Antibody Fv variants against a Clostridium helix-turn-helix regulator

An arginine at the end of a helix, just ahead of a glycine and a tyrosine in the adjoining loop, marked this site on the target, a helix-turn-helix transcriptional regulator from Clostridium. The binder was an antibody Fv. All structures and outcomes here were computed, so experiments might tell a different story.

Target sequence: VRRGGDYLSSVIKAARNLRGYTQEDLAKCIGISTRTYGRKESNPDSFTVSEIKKIAEILNVEKEIFFKNKLTVKVI

Starting Fv: VH: QITLKESGPTLVKPTQTLTLTCTFSGFSMSDDGTVVSWIRQPPGKALEWLASINDDDLKEYNPSLKSRLTVTKDTSKNQVVLTMTNMDPVDTATYYCARQDSRNFAYWGQGTLVTVSS VL: DIQMTQSPSSLSTSVGDRVTITCRASQDIIDFLAWYQQKPGKAPKLLIYDASSLQSGVASRFSGSGSGTDFTFTISSLQPEDVATYFCQQHMYLPPTFGQGTKLEIK

Computed backbone of the complex, before any changes:
Amino acid sequence: VRRGGDYLSSVIKAARNLRGYTQEDLAKCIGISTRTYGRKESNPDSFTVSEIKKIAEILNVEKEIFFKNKLTVKVI
Amino acid sequence: QITLKESGPTLVKPTQTLTLTCTFSGFSMSDDGTVVSWIRQPPGKALEWLASINDDDLKEYNPSLKSRLTVTKDTSKNQVVLTMTNMDPVDTATYYCARQDSRNFAYWGQGTLVTVSS
Amino acid sequence: DIQMTQSPSSLSTSVGDRVTITCRASQDIIDFLAWYQQKPGKAPKLLIYDASSLQSGVASRFSGSGSGTDFTFTISSLQPEDVATYFCQQHMYLPPTFGQGTKLEIK
């Protein structure tokens, strides 16, 4: 059974890899360092709301992130 | 030396299902981060991305064609297969398979022209 | 879908001339833009990625610039072997989309 953070991390990583994006590419897209992006991808609850919305749009996974599980979008 | 080659029928009739095989060498679908894509080009028109499949068997389809497309792989044979249902004369195009280098289509097969005609 | 609009649609010029082709994206794609060359009957060949980075093995007379929505592809001195169709492609958003192409000919 996956927890919300593990699910979100795997969704983001899978979608990024499918398109051939590196963490550096996604970091550029949302305006943070590659190191910070890597840490947040592994612990997605640490993305700001603005960051996760942009990632979802770029990777075309808004449904998987925002609508499939209400717990995948946490502001803490 | 990375190479890709498309194979399959060159003539199909309207409503038939098209099956194309991409056979490649110089890399494996078991290699981490590998993405193989299908792209088509109608005569005289822009390229259109159709589908991609990666090493983890994740698949993505062009939303406008998603209901008609299936992409699969056979890692042991170094093959990726595209199936497109309900072919129509407007689907006449050269079909390419390509391997991505990062986000870019860096390696292409020679392409195969598929004509859809009675 | 992100629309990619190229200008001009065709161009005829002389060997040795500087060639400039533009590509406009319908929304901001930062620098997630590639340029391809396609000769008749052949597969596309990647020339430029990330708007300005030259692909390995590509002649230095080819270059690219721009960011955001407006991009430029340049051939500094046209050679006979450069007769082809050139097109841009964005890869920031799904689906990746291509420009309609610019057909380059020699007078």
């Amino acid at each position: 059974v996956r927890r919300g953070g593990d699910y979100l991390s795997s969704v983001i990583k899978a979608a990024r890899n499918l398109r051939g994006y590196t963490q550096e590419d996604l970091a550029k897209c949302i305006g943070i360092s590659t190191r910070t992006y890597g840490r947040k991808e592994s612990n997605p609850d640490s993305f700001t709301v603005s960051e996760i919305k942009k990632i979802a749009e770029i990777l075309n996974v808004e449904k998987e992130i925002f609508f499939k599980n209400k717990l995948t979008v946490k502001v803490i | 030396q990375i190479t890709l080659k498309e194979s399959g029928p060159t003539l199909v009739k309207p409503t038939q299902t098209l099956t194309l095989t991409c056979t490649f060498s110089g890399f494996s679908m078991s290699d981490d981060g590998t993405v193989v894509s299908w792209i088509r080009q109608p005569p005289g028109k822009a390229l259109e991305w159709l589908a991609s499949i990666n090493d983890d068997d994740l698949k993505e389809y062009n939303p406008s064609l998603k209901s008609r497309l299936t992409v699969t792989k056979d890692t042991s044979k170094n093959q990726v297969v595209l199936t497109m249902t309900n072919m129509d004369p407007v689907d006449t195009a050269t079909y390419y398979c390509a391997r991505q280098d990062s986000r870019n289509f860096a390696y292409w097969g020679q392409g195969t022209l598929v004509t859809v005609s009675s | 879908d992100i629309q990619m609009t190229q200008s001009p649609s065709s161009l005829s010029t002389s060997v040795g001339d500087r060639v400039t082709i533009t590509c406009r994206a319908s929304q901001d794609i930062i620098d997630f833009l590639a340029w391809y060359q396609q000769k008749p009957g052949k597969a596309p060949k990647l020339l430029i990625y990330d708007a300005s980075s030259l692909q390995s093995g590509v002649a230095s007379r080819f270059s690219g610039s721009g960011s955001g929505t407006d991009f430029t592809f340049t051939i500094s001195s046209l050679q006979p072997e450069d007769v082809a169709t050139y097109f841009c492609q964005q890869h920031m958003y799904l689906p990746p989309t291509f420009g309609q192409g610019t057909k380059l000919e020699i007078k």

Residues are numbered sequentially along each chain, with no antibody numbering scheme. In the starting model, the heavy chain covered target Ala14, Leu18 and Arg19 and reached across to Tyr21 and Asp25. The light chain shared the last three and also met target Lys28, Cys29 and a patch made of Lys54, Glu57, Ile58 and Asn60. Each round made one mutation in the baseline, meaning the best design up to that point.

Round 1 made heavy-chain S102G in CDR-H3, where the serine only grazed target Arg19, Gly20, Thr22 and Asp25. One would expect this variant to bind more tightly than the starting design, and it became the baseline. The glycine stayed loosely beside Arg19 and Gly20, while heavy-chain Gln100 lost its hydrogen bond to the Arg19 backbone. Those contacts did not explain the gain, though glycine's backbone freedom may have let the loop settle more comfortably.

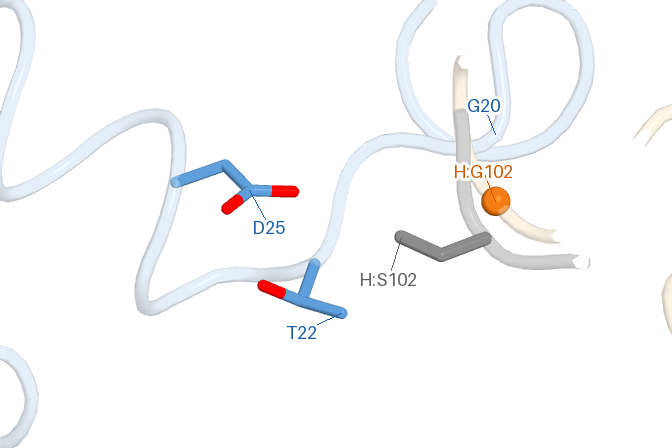
Heavy-chain S102G, with the old side chain in gray, the new residue in orange, and target Gly20, Thr22 and Asp25 in blue. The close-ups each come from a single predicted structure, whose polar contacts are dashed; the discussion ignores those that don't recur across predictions.

Round 2 tried heavy-chain E60F, replacing a CDR-H2 glutamate that lay against target Leu18. The variant was predicted to show far weaker binding than the baseline, and it was dropped. It could not be placed reliably on the target. A phenyl ring beside a leucine sounds reasonable, but target Arg19 and Asn60 were also close, and a bulky nonpolar group probably suited them poorly.

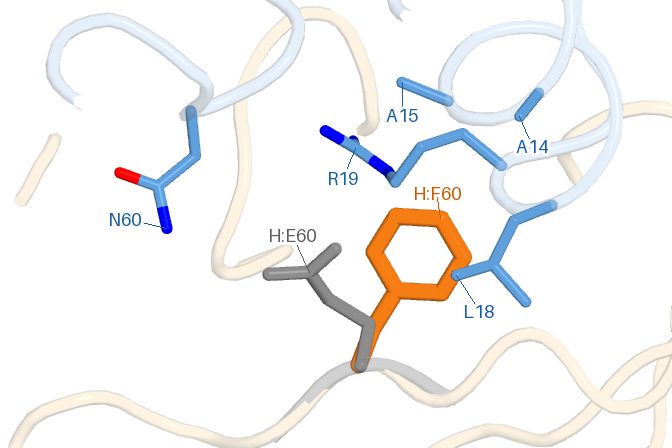
Heavy-chain E60F laid onto the earlier design's pose, with target Ala14, Ala15, Leu18, Arg19 and Asn60.

Round 3 made heavy-chain N54F, at a CDR-H2 asparagine that also rested on target Leu18. Predicted recognition of the target was much poorer than in the baseline, so the asparagine stayed. No trustworthy arrangement of the complex emerged. The ring may simply have needed more room than there was against the target helix.

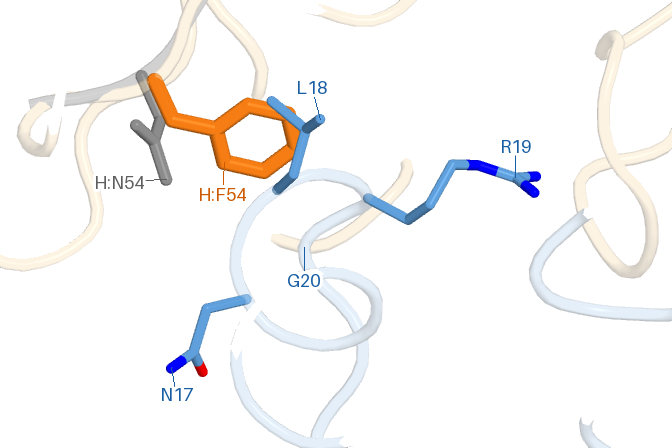
Heavy-chain N54F overlaid on the earlier design's pose, with target Asn17, Leu18, Arg19 and Gly20.

Round 4 moved to CDR-L3 with light-chain H91Y. The histidine had used its backbone to hydrogen-bond with target Tyr21. The variant behaved in the model as a severely compromised binder and was set aside. Its position on the target was too uncertain to read contacts from. Since a tyrosine has the same backbone atoms, the trouble plausibly came from its larger side chain disturbing the loop that presented them.

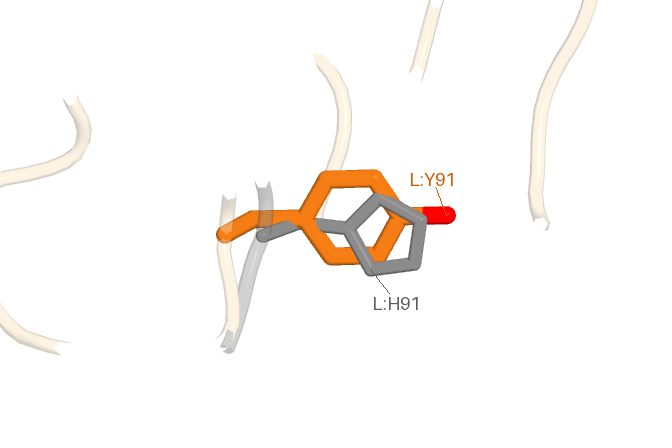
Close-up of light-chain H91Y.

Round 5 returned to the asparagine on target Leu18 with heavy-chain N54R. One would expect this variant to bind far more weakly than the baseline, and it was not kept. Again there was no dependable structure of the complex. An aromatic ring and a long cation had now fared alike here, which suggested that size was the shared problem.

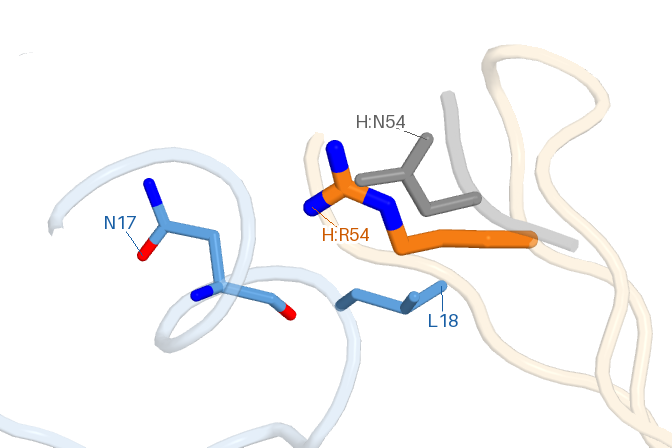
Heavy-chain N54R with target Asn17 and Leu18.

Round 6 made light-chain D31T in CDR-L1, where the aspartate formed a salt bridge with target Lys28. Binding was predicted to be weaker than the baseline's, so the aspartate remained. The threonine still reached Lys28, now through a hydrogen bond. A neutral hydroxyl was probably only a partial substitute for a negative charge opposite the lysine.

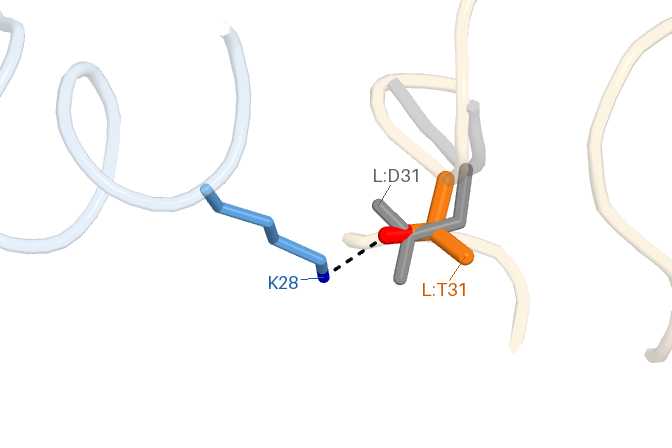
Light-chain D31T with target Lys28.

Round 7 tried heavy-chain R103K. This CDR-H3 arginine lay across target Gly20, Tyr21 and Asp25 and formed a salt bridge with Asp25. Modelled recognition improved over the baseline, and the mutation was carried forward with S102G. The lysine kept the salt bridge and the packing against Tyr21 and Asp25, and its backbone now hydrogen-bonded to the backbone of Gly20. Heavy-chain Glu60 also gained a hydrogen bond to target Asn60. The slimmer cation may have let the two loops meet more closely without giving up the charge pair.

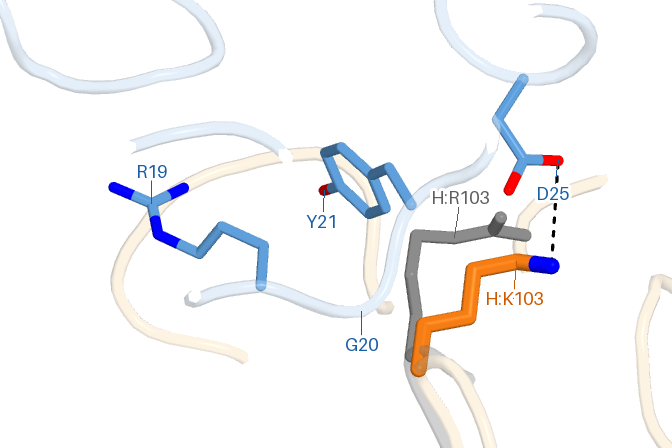
Heavy-chain R103K with target Arg19, Gly20, Tyr21 and Asp25.

Round 8 made heavy-chain E60A. In the current baseline, the glutamate had a salt bridge with target Arg19 as well as its hydrogen bond to Asn60. The variant was predicted to behave as a compromised binder and was discarded. The alanine touched target Leu18 but could make neither polar interaction, and light-chain Asp31 stopped packing against target Lys28. The missing carboxylate likely accounted for the decline. The penalty was milder than phenylalanine's had been, perhaps because alanine added no crowding.

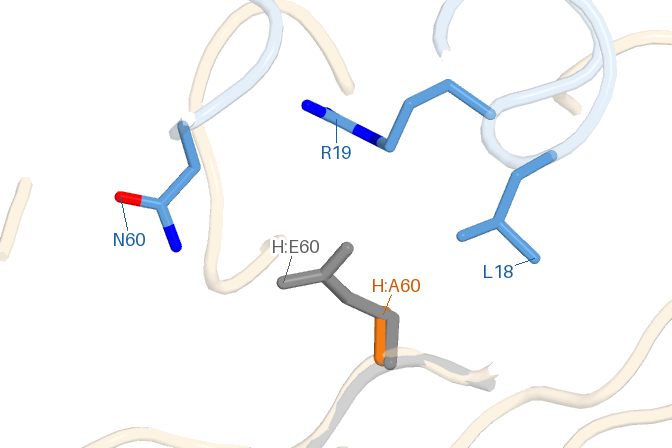
Heavy-chain E60A with target Leu18, Arg19 and Asn60.

Round 9 tried light-chain Y93Q, at a CDR-L3 tyrosine that hydrogen-bonded to target Lys54 and leaned on Glu57 and Ile58. The variant was expected to bind much more weakly than the baseline, and the tyrosine was retained. The glutamine found a hydrogen bond to Glu57 but reproduced none of the original interactions, and light-chain Asp31 again lost its packing against target Lys28. Tyrosine seemed to suit this helix because it did two jobs, covering the surface with its ring and reaching the lysine with its hydroxyl.

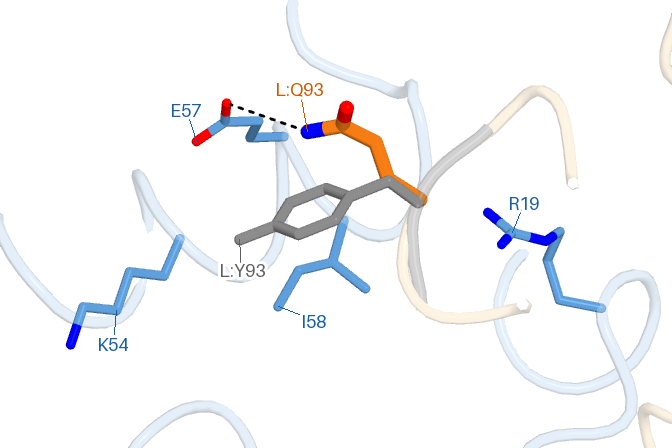
Light-chain Y93Q with target Arg19, Lys54, Glu57 and Ile58.

Round 10 changed the next residue with light-chain L94G. The leucine had nestled against target Arg19 and Asn60. This variant was predicted to bind far more weakly than the baseline, and it was dropped. The glycine made only glancing contact with Arg19 and Ile58. Removing the side chain probably uncovered part of the arginine, and it may also have loosened CDR-L3.

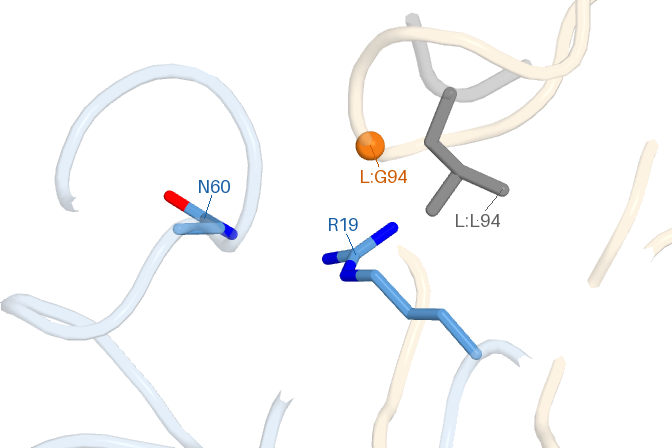
Light-chain L94G with target Arg19 and Asn60.

Round 11 made heavy-chain K103L, replacing the lysine that paired with target Asp25, packed against it and Tyr21, and shared a backbone hydrogen bond with Gly20. Computed recognition was far poorer than in the baseline, so the lysine stayed. The variant had no well-defined placement on the target. Leucine offers hydrocarbon for packing but no charge for Asp25, which was the likeliest shortfall.

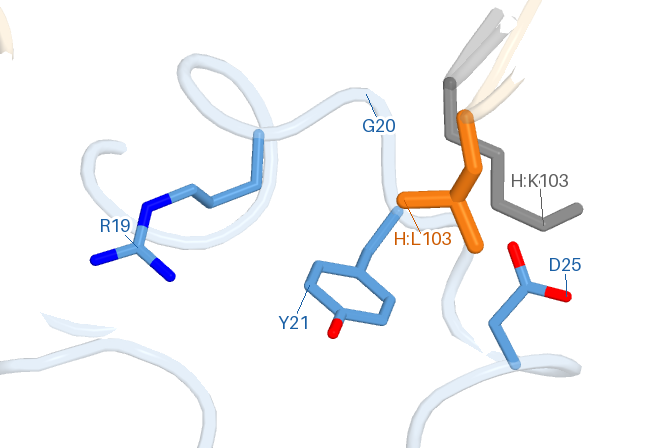
Heavy-chain K103L with target Arg19, Gly20, Tyr21 and Asp25.

Round 12 tried heavy-chain K103Y, at the same lysine facing target Gly20, Tyr21 and Asp25. In the prediction it behaved as a badly compromised binder, and the baseline was unchanged. Its contacts could not be assigned with confidence either. Taken together, the four residues seen here suggested that the position needed a positive charge on a flexible chain, which neither aliphatic nor aromatic bulk could replace.

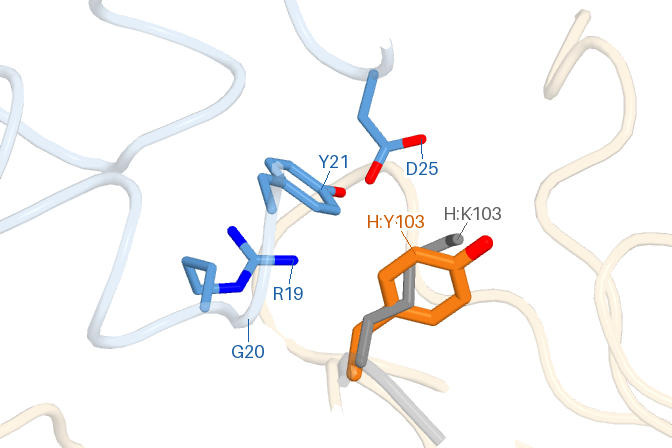
Heavy-chain K103Y with target Arg19, Gly20, Tyr21 and Asp25.

Round 13 made light-chain I30Y in CDR-L1, where the isoleucine sat against target Lys28 and Cys29. One would expect this variant to bind more weakly than the baseline, and it was not adopted. The tyrosine kept contact with Cys29 and hydrogen-bonded to its backbone, but left Lys28. Light-chain Phe32 traded Lys28 for target Tyr21, and light-chain His91 gained a hydrogen bond to the target Arg19 backbone. Meanwhile, heavy-chain Glu60 lost its bond to target Asn60, and heavy-chain Lys103 its packing against target Asp25. The larger ring apparently shifted the interface at a cost the new contacts did not repay.

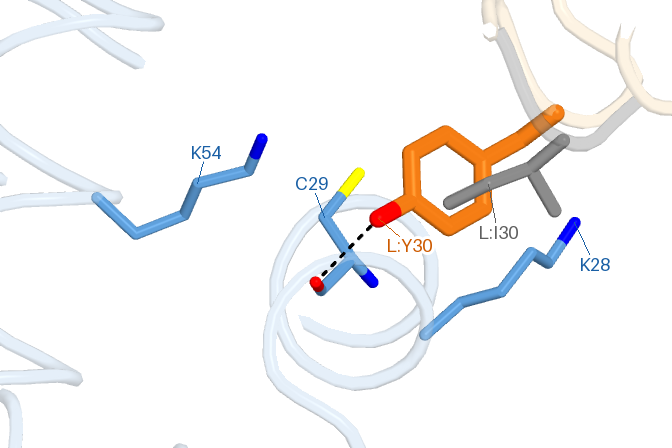
Light-chain I30Y with target Lys28, Cys29 and Lys54.

Round 14 tried heavy-chain K59H, at a CDR-H2 lysine that just brushed target Leu18. The variant was predicted to show binding about on par with the baseline, which was left as it was. The histidine lightly touched Leu18 and target Ile76, and heavy-chain Leu58 lost its packing against Leu18. This position probably lay too near the rim for the swap to matter much.

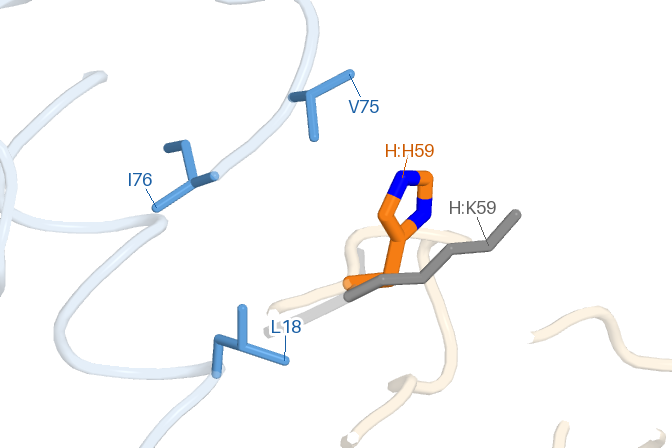
Heavy-chain K59H with target Leu18, Val75 and Ile76.

Round 15 made light-chain H91W, at the histidine whose backbone bonded to target Tyr21. Predicted recognition was much poorer than in the baseline, and the histidine stayed. The tryptophan preserved that bond and packed against target Arg19, while light-chain Phe32 gained contact with Tyr21. However, hydrogen bonds disappeared between light-chain Met92 and target Tyr21, heavy-chain Lys103 and target Gly20, and heavy-chain Glu60 and target Asn60. As with tyrosine, a ring larger than histidine's seemed hard to accommodate without displacing its neighbours.

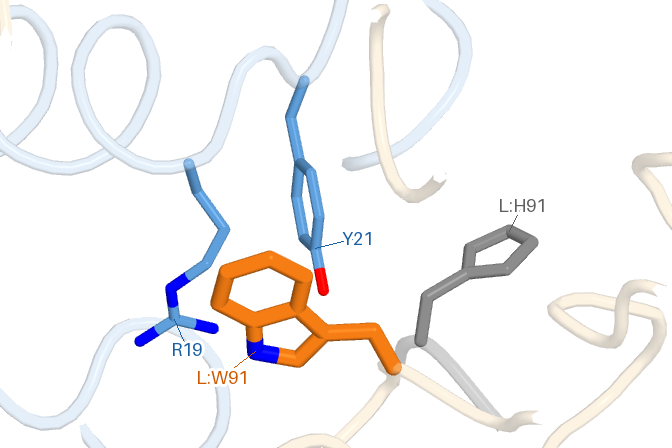
Light-chain H91W with target Arg19 and Tyr21.

Round 16 tried light-chain P96Y, at a CDR-L3 proline that had no consistent contact with the target. The variant behaved in the model as an improved binder and became the baseline. The tyrosine both packed against target Arg19 and hydrogen-bonded to it. The backbones of light-chain His91 and Met92 also gained hydrogen bonds to Arg19, and light-chain Phe32 met target Tyr21, although light-chain Leu94 lost touch with target Asn60. The gain likely came from enclosing the arginine more fully while supplying partners for its polar end.

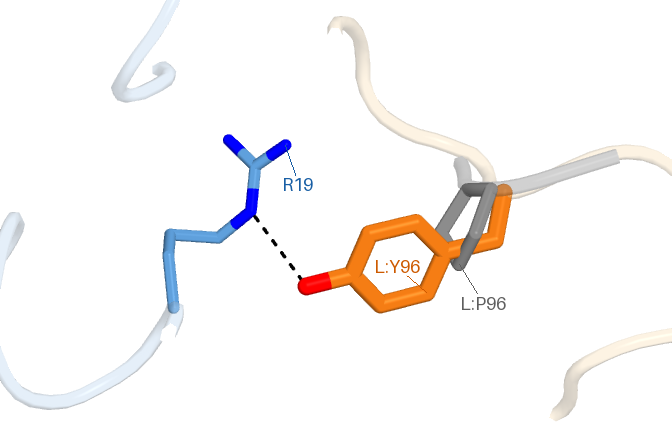
Light-chain P96Y with target Arg19.

Round 17 made light-chain L94P, at the leucine that still lay against target Arg19. One would expect this variant to bind far more weakly than the baseline, and it was not kept. The proline maintained contact with Arg19. Heavy-chain Glu60 gained a salt bridge to that arginine but lost target Leu18 and Asn60, and light-chain His91 now bonded to the Arg19 backbone instead of engaging the arginine through its own. Proline's constrained ring may have reshaped the loop. Together with the glycine result, this suggested a need for a substantial side chain on an ordinary backbone.

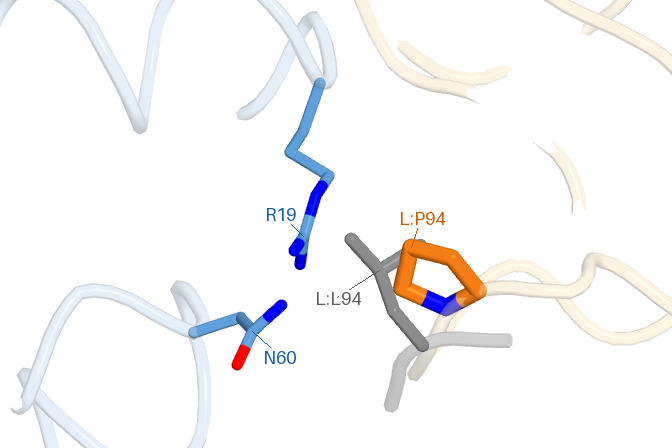
Light-chain L94P with target Arg19 and Asn60.

The best design overall combined heavy-chain S102G/R103K with light-chain P96Y. It was predicted to bind far better than the starting Fv, and its interface was modelled with confidence.

Final Fv: VH: QITLKESGPTLVKPTQTLTLTCTFSGFSMSDDGTVVSWIRQPPGKALEWLASINDDDLKEYNPSLKSRLTVTKDTSKNQVVLTMTNMDPVDTATYYCARQDGKNFAYWGQGTLVTVSS VL: DIQMTQSPSSLSTSVGDRVTITCRASQDIIDFLAWYQQKPGKAPKLLIYDASSLQSGVASRFSGSGSGTDFTFTISSLQPEDVATYFCQQHMYLPYTFGQGTKLEIK

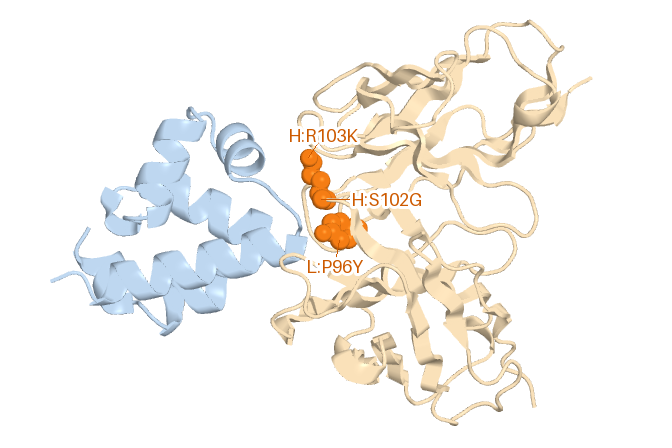
The whole final complex, with the target in pale blue, the binder in pale orange and the side chains that differ from the start as orange spheres.

For this target, the predictions favored surrounding Arg19 and the Gly20–Tyr21 loop with both packing and hydrogen bonds. Light-chain Tyr96 and Leu94 covered the arginine, the backbones of light-chain His91 and Met92 bonded to it and to Tyr21, and heavy-chain Gln100 held its backbone. They also favored complementary charges, with lysine at heavy-chain 103 opposite target Asp25, preceded by a glycine, and aspartate at light-chain 31 opposite target Lys28. Near target Leu18 and Asn60, the preferred residues were a compact asparagine at heavy-chain 54 and a glutamate at heavy-chain 60. Light-chain Tyr93 suited the helix carrying target Lys54, Glu57 and Ile58, and light-chain Ile30 suited target Lys28 and Cys29.

The predictions disfavored removing those charges, replacing light-chain Tyr93 with glutamine, and putting glycine or proline at light-chain 94. They also went against added bulk at heavy-chain 54 and 60 and light-chain 30 and 91, all of which already touched the target. The only new aromatic ring they favored went where the old residue had made no lasting contact.